The starting design is a 74-residue minibinder of three helices, modelled with its second helix lying across YtiA, an uncharacterized protein from Escherichia coli.

Target sequence: MKEFLFLFHSTVGVIQTRKALQAAGMTFRVSDIPRDLRGGCGLCIWLTCPPGEEIQWVIPGLTESIYCQQDGVWRCIAHYGVSPR

Starting design: NSASFRMLRRILRLLRRMVKQFARRMGLEDPEDREVLYMLVNHLGREMEEMIERDEEVTREDGVRMLRKMLGLD

This is the structural model for those sequences.
């Protein structure tokens, strides 16, 4: 089990992801983005799950990025920005 | 200063009305979904409070623009 931090392009992403996580009975919480992390829409979701399972909760167009914290350092493990050409 | 914080409270009342209207428009009747929207307004309140502490002007238009962007309306 690891903790993953989800950032979103908008609060709609937070709401939709929370609803999906709730319906599946996952362990999660919604909070402000940590002060030592930049970006996002101001709110984030912390998800606790086995490594590798976190990516199934990505919603195209809404999920911005996923971080994990290792040894006190934030590590971006995925980023889903606007598709540049 | 107290005038800036009084303005902030007025802005937050407006933003709370706006998210209530947004929730009705979007059919977000679940109390937990509504709670996320109020968390957003509280977050914006903290952002604007920090602007005031930095001696930056905070306007009604700023608050509305920030909220609309975070809701994905602009």
């Amino acid at each position: 089990m690891k903790e993953f931090l989800f950032l979103f392009h908008s609060t709609v992403g937070v709401i939709q992801t929370r609803k999906a996580l709730q319906a599946a009975g996952m362990t999660f919480r919604v909070s402000d983005i940590p002060r030592d992390l930049r970006g996002g829409c101001g709110l984030c979701i912390w998800l606790t799950c086995p490594p590798g399972e976190e990516i199934q909760w990505v919603i195209p167009g809404l999920t911005e990025s996923i971080y994990c914290q290792q040894d006190g350092v934030w590590r971006c493990i995925a980023h889903y920005g606007v598709s540049p050409r | 200063n107290s005038a800036s914080f009084r303005m902030l409270r007025r802005i937050l009342r407006l933003l709370r009305r706006m998210v209530k209207q947004f929730a009705r428009r979007m059919g977000l009747e679940d109390p937990e979904d509504r709670e996320v929207l109020y968390m957003l307004v509280n977050h914006l309140g903290r952002e604007m409070e920090e602007m005031i502490e930095r001696d930056e002007e905070v306007t009604r238009e700023d608050g509305v623009r920030m909220l609309r962007k975070m809701l994905g309306l602009d």

Along that helix, Val36, Leu37, Met39 and Leu40 cover a largely nonpolar patch formed by the target's Thr11, Val14, Ile15, Val30 and Leu43. Salt bridges flank it, reaching target Arg18 and Lys19 at one end and target Asp32 and Arg35 at the other. Nothing here is measured in a laboratory: structures and outcomes alike come from a model's prediction of the interface.

Round 1 puts phenylalanine in place of Leu28, a binder loop residue resting on target Ile15, and glycine in place of Asp55, a loop residue with no lasting target contact. The variant ranks higher and becomes the best design so far. Phe28 spans both Val12 and Ile15 of the target, while Gly55 stays uninvolved. The ring plausibly covers more nonpolar surface, though the changes are not tested separately.

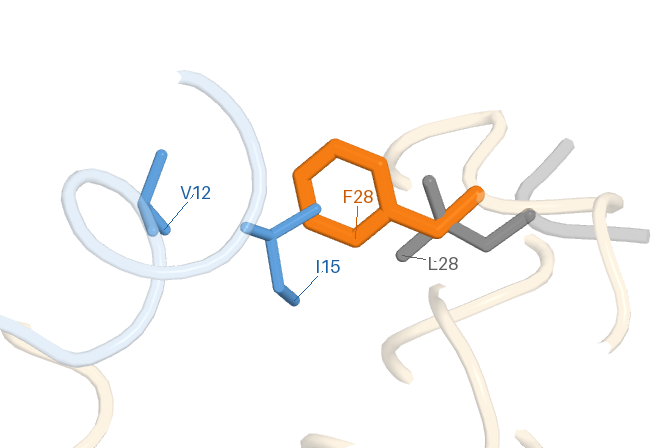
Phenylalanine in place of Leu28 by target Val12 and Ile15, with the old side chain gray, the new one orange and target residues blue. In every panel, a dashed line is a polar contact in that particular model; the discussion ignores those that don't recur across predictions.

In round 2, tryptophan stands in place of Val36, which sits in the second helix against target Val14 and Ile15. This design comes out far behind in the prediction and is dropped. The model cannot place it reliably, which suggests that the site has too little room for an indole ring.

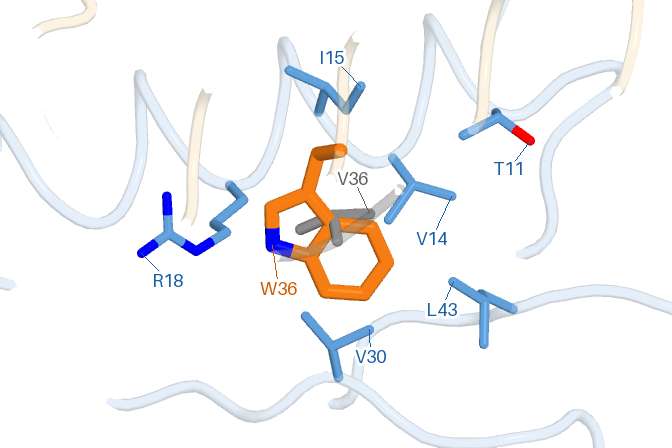
Tryptophan in place of Val36, with target residues including Val14 and Ile15.

Round 3 tries asparagine in place of Leu40, one helical turn along and touching target Thr11. The result is a much poorer predicted binder. Asn40 hydrogen-bonds to Thr11, but the binder's Val36, Met39 and His43 lose their packing against target Val14, Val30 and Gly42, respectively. A polar bond seems a poor exchange for leucine's nonpolar fit.

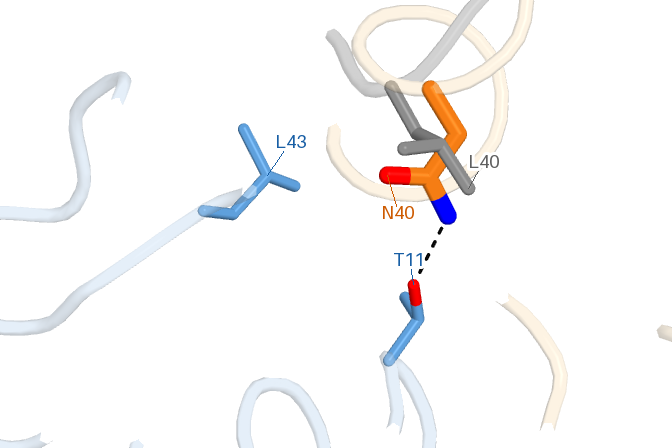
Asparagine in place of Leu40, beside target Thr11 and Leu43.

Round 4 combines glutamate in place of Asp30, tryptophan in place of Asp33 and lysine in place of Arg46. The loop residue Asp30 pairs with target Lys19; in the second helix, Asp33 meets target Ile15, Arg18 and Lys19, and Arg46 pairs with target Asp32. The combination ranks lower. Lys46 keeps its salt bridge, but Glu30 disengages and Trp33 only grazes Ile15. Binder Phe28 also leaves target Val12, so disturbed packing around the loop may be responsible.

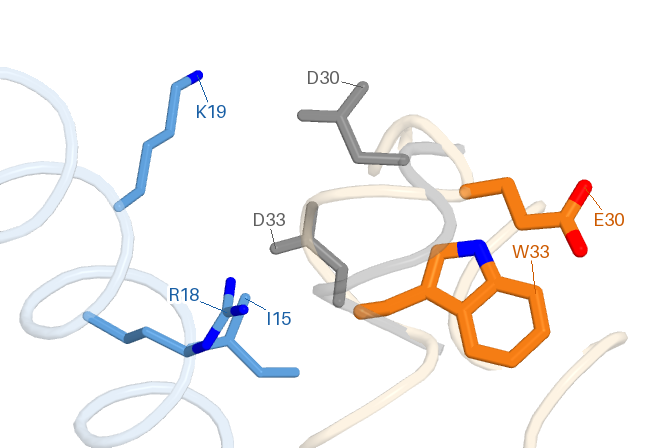
Tryptophan in place of Asp33 and glutamate in place of Asp30, with target Ile15, Arg18 and Lys19.

Round 5 has tyrosine in place of Phe28, methionine in place of Arg34 and tyrosine in place of His43. Phe28 covers target Val12 and Ile15; in the second helix, Arg34 has no regular partner, while His43 lies against target Asp32 and Gly42, hydrogen-bonding to the former. The set is predicted to be neutral and is not kept. Tyr43 retains the packing without the hydrogen bond, and Tyr28 reaches only Ile15. The effects may be small or may cancel.

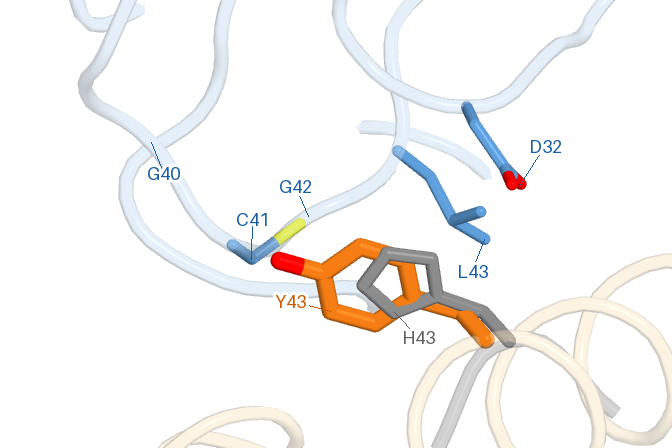
Tyrosine in place of His43, with target residues including Asp32 and Gly42.

Round 6 places tryptophan where Asp30 forms its salt bridge to target Lys19. The change is predicted to be strongly deleterious. Trp30 finds no stable partner, nearby acidic residues rearrange their contacts, and binder Phe22 and Phe28 both leave target Val12. The bulky ring may reshape the loop, a wider disturbance than a missing charge.

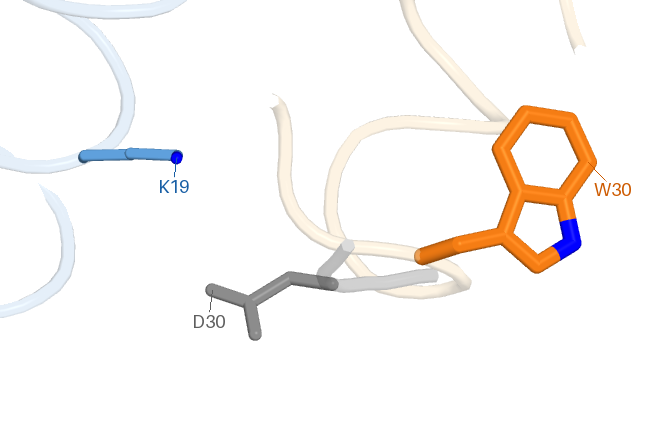
Tryptophan in place of Asp30, with target Lys19.

Round 7 introduces histidine in place of Met70, a third-helix residue that touches target Cys41 and hydrogen-bonds through its backbone to target Thr11. The variant comes out slightly ahead in the prediction and is carried forward. His70 makes the same contacts, so they do not explain the small gain.

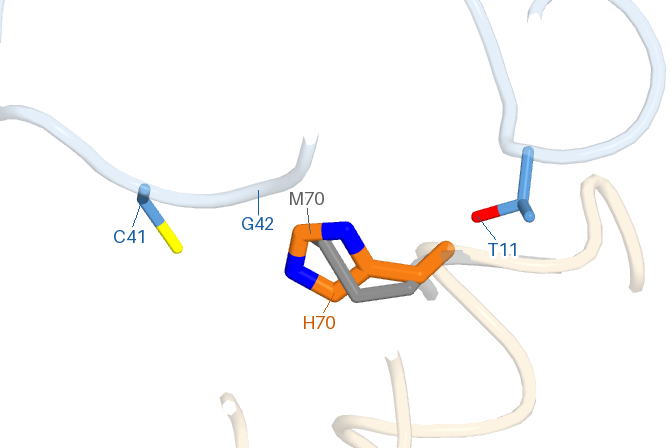
Histidine in place of Met70, with target Thr11, Cys41 and Gly42.

Round 8 brings asparagine in place of that His70, along with methionine in place of the uninvolved Arg34 and tyrosine in place of His43, which now contacts target Asp32, Cys41 and Gly42. The design ranks slightly higher, and all three changes enter the best design so far. Asn70 gives up target Cys41, keeps the bonds to Thr11 and adds one to the backbone of Gly42. Tyr43 rests on target Asp32 and Gly42, and binder Leu40 now reaches target Leu43. A short amide may suit the target's loop backbone, but no change can be credited alone.

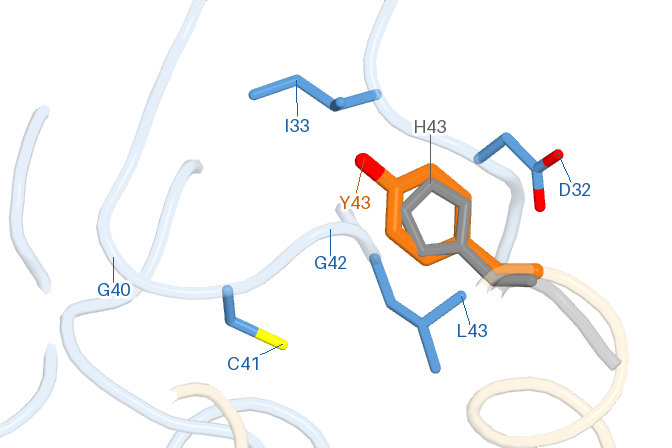
Tyrosine in place of His43, with target residues including Asp32, Gly42 and Leu43.

Round 9 sets aspartate in place of Glu32, glutamate in place of Asp33 and valine in place of Met39, all in the second helix. Glu32 pairs with target Arg18, Asp33 touches target Ile15 and Lys19, and Met39 lies on target Val30 and Leu43. The variant ranks far lower, and no dependable binding arrangement emerges. Since charges are preserved, shape is the likelier cause; valine, for example, has less reach than methionine and favors helices less.

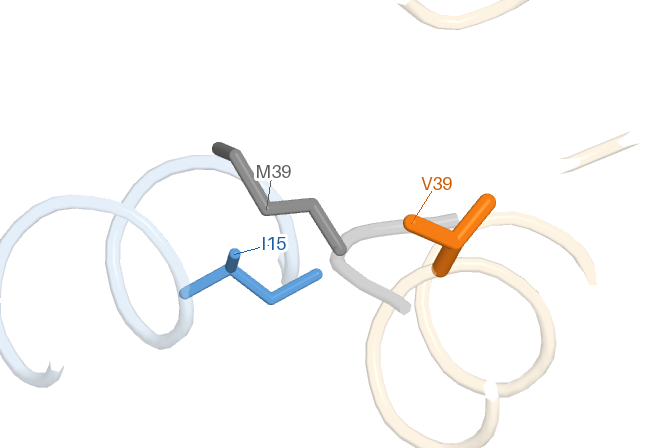
Valine in place of Met39, with target Ile15 and the old binder superimposed on the new pose.

Round 10 uses serine in place of Glu32, the partner of target Arg18, and proline in place of Gly72, a loop residue that brushes target Ser10. Together they give a much poorer predicted binder, whose position on the target is uncertain. Serine may be too short to lie along Arg18, or proline may strain the backbone near binder Asn70.

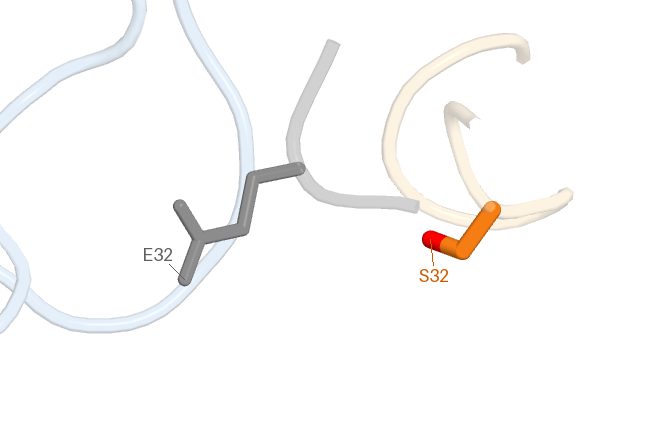
Serine in place of Glu32, with the old binder overlaid on the new pose.

In round 11, serine appears in place of Glu49, a second-helix residue without steady target contact, and arginine in place of Lys69, which skims target Gly40 from the third helix. The ranking hardly moves, and neither is retained. Arg69 only brushes target His9 and Gly40, so both positions look peripheral. Binder Glu32 loses its salt bridge to target Arg18 at no evident cost.

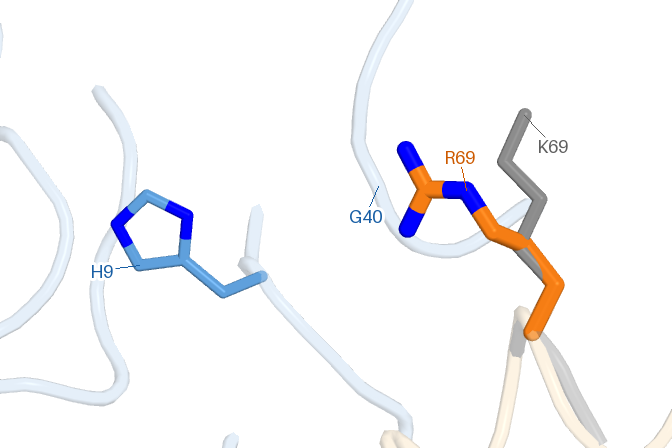
Arginine in place of Lys69, near target His9 and Gly40.

Round 12 tests valine in place of Met26, which lightly touches target Val12 from the first helix. The change is predicted to be neutral, and methionine stays. Val26 has no lasting target contact, implying that the original touch contributes little.

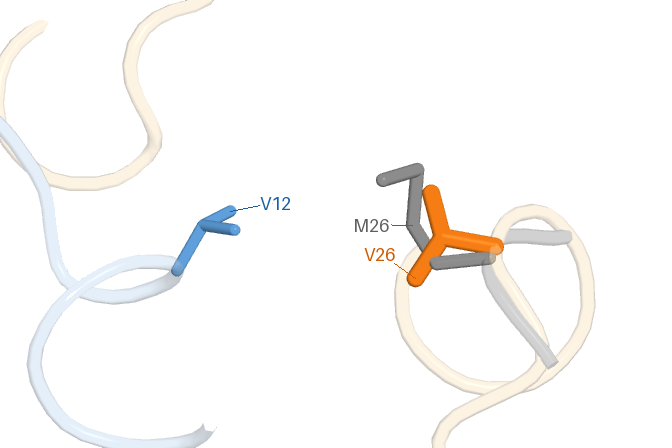
Valine in place of Met26, with target Val12.

Round 13 alters the second helix with valine in place of Glu35, tyrosine in place of Leu40 and serine in place of Arg46. Glu35 grazes target Arg18, Leu40 fits against target Thr11 and Leu43, and Arg46 pairs with target Asp32. The design falls far behind in the prediction and cannot be positioned with confidence. Crowding by Tyr40, perhaps compounded by removing the charge of Arg46, is a possible cause.

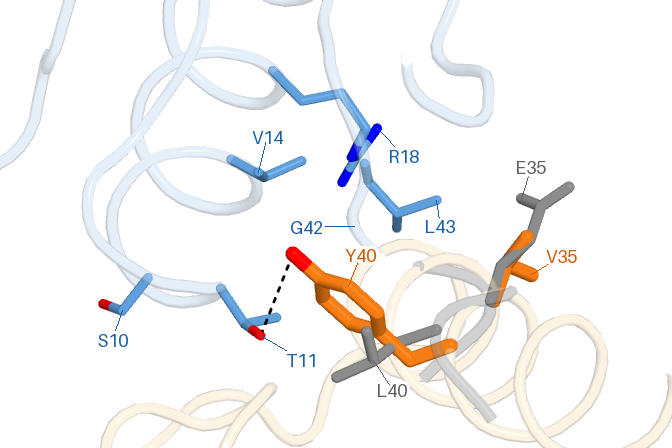
Tyrosine in place of Leu40 and valine in place of Glu35, with target residues including Thr11, Arg18 and Leu43.

Round 14 puts glutamate in place of Asp30 and tyrosine in place of both Met39 and Glu47. The old acids pair with target Lys19 and Arg35, respectively, and Met39 covers target Val30 and Leu43. This variant ranks lower. Tyr39 adds contact with target Ser31 and hydrogen bonds to target Asp32, and Tyr47 meets target Cys41, but the replaced acids' salt bridges disappear. Packing on target Val12 and Ile15 also thins, hinting that new contacts come at the expense of fit elsewhere.

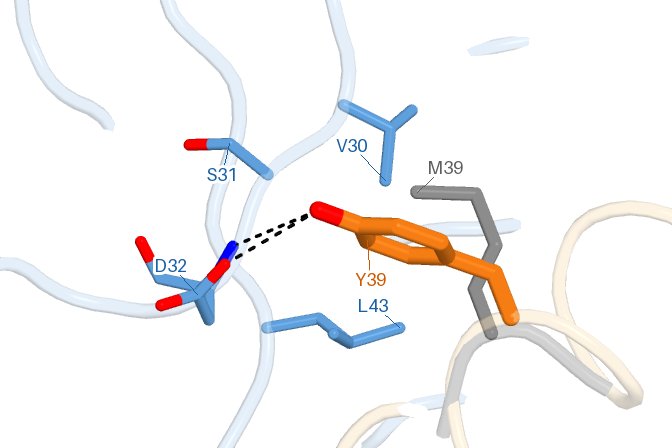
Tyrosine in place of Met39, with target Val30, Ser31, Asp32 and Leu43.

Round 15 combines lysine in place of Arg46, the partner of target Asp32, with glutamate in place of Arg60, unengaged in the third helix, and arginine in place of Lys69, at the edge of target Gly40. The design draws level in the prediction and is not adopted. Lys46 preserves the salt bridge, suggesting that either positive side chain serves, while the other positions stay peripheral.

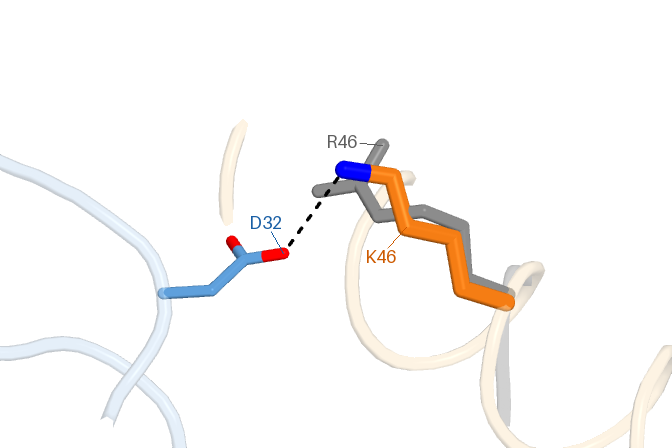
Lysine in place of Arg46, with target Asp32.

Round 16 has alanine in place of Asp33, which touches target Ile15 and pairs with Lys19, and leucine in place of Met48, a second-helix residue with no regular target partner. The pair ranks about the same and is set aside. Ala33 still meets Ile15, although its salt bridge is gone, as are those of binder Asp30 and Glu32. Charge pairing at this end appears dispensable, perhaps because water competes for it.

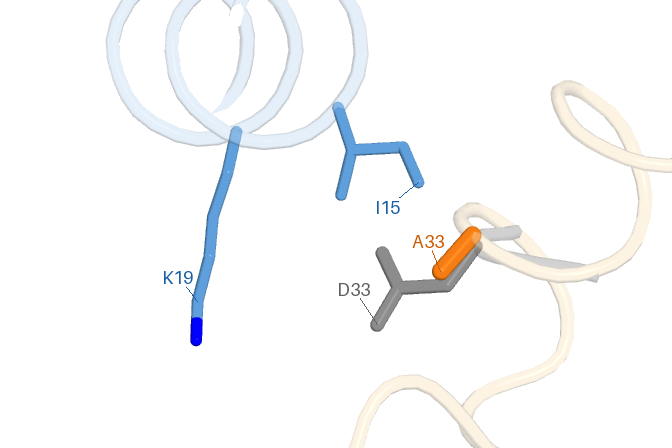
Alanine in place of Asp33, beside target Ile15 and Lys19.

Round 17 introduces leucine in place of Met26, aspartate in place of Val36 and tyrosine in place of Leu40. Met26 grazes target Val12, Val36 covers target Val14 and Ile15, and Leu40 meets target Thr11 and Leu43. The set is predicted to be deleterious. Asp36 trades Val14 for a salt bridge to target Arg18, Tyr40 loses Thr11, and Leu26 makes no steady contact. The new charge pair probably cannot repay the disrupted nonpolar packing.

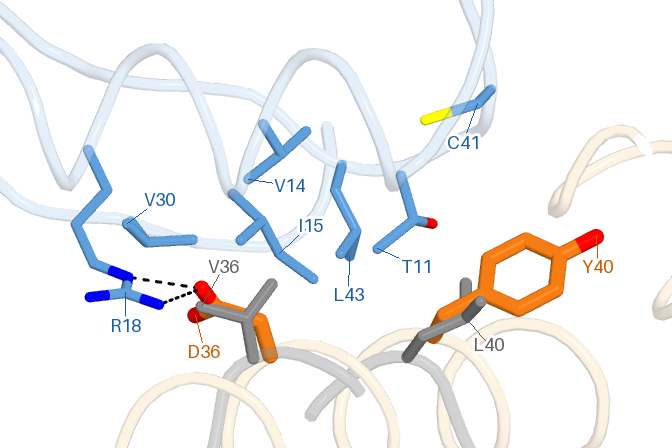
Aspartate in place of Val36 and tyrosine in place of Leu40, with target residues including Thr11, Ile15, Arg18 and Leu43.

Round 18 isolates tyrosine in place of Met39, over target Val30 and Leu43. It is a poorer predicted binder than the best design so far. Tyr39 again hydrogen-bonds to target Asp32, while binder Phe28, Asp33 and Val36 lose their hold on target Val12, Ile15 and Val14, respectively. The rigid ring may lever the binder away from the target's helix, where flexible methionine lets it settle.

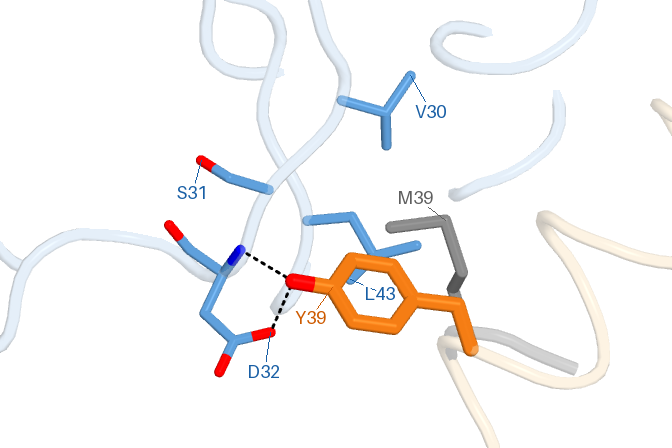
Tyrosine in place of Met39, beside target Val30, Ser31, Asp32 and Leu43.

The best design overall is that of round 8, which carries Phe28, Met34, Tyr43, Gly55 and Asn70. It ranks far higher than the start, and its interface is predicted with confidence.

Final design: NSASFRMLRRILRLLRRMVKQFARRMGFEDPEDMEVLYMLVNYLGREMEEMIERGEEVTREDGVRMLRKNLGLD

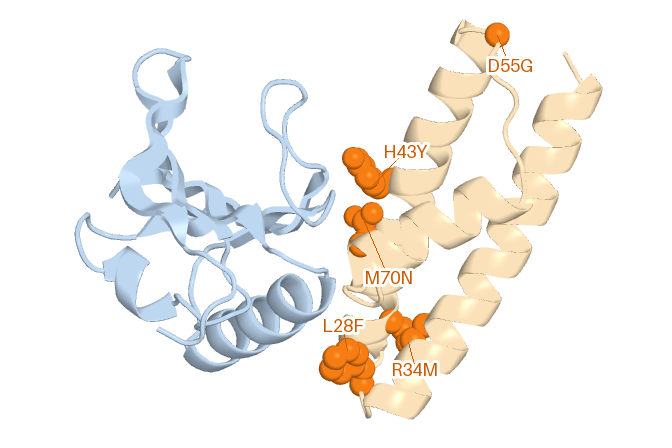
The final complex, with the target pale blue, the binder pale orange and side chains that differ from the start as orange spheres.

Against YtiA, the predictions favor a helix with a closely fitted nonpolar center: compact Val36 on target Val14 and Ile15, Leu37 on Ile15, flexible Met39 on target Val30 and Leu43, and Leu40 on target Thr11 and Leu43. Around it, the preferred design has Phe28 over target Val12 and Ile15, an aromatic ring at binder position 43, and Asn70 bonding to target Thr11 and Gly42, although these choices are supported only in combination with other changes.

At the rim, acidic side chains face target Arg18, Lys19 and Arg35, and either arginine or lysine can face target Asp32. Some of these salt bridges can go without predicted cost, yet every variant that replaces binder Asp30 or Glu32 ranks lower. The predictions argue against tryptophan at binder position 30, large rings at 36, 39 or 40, and small polar residues in the center, even when they offer an extra hydrogen bond or salt bridge.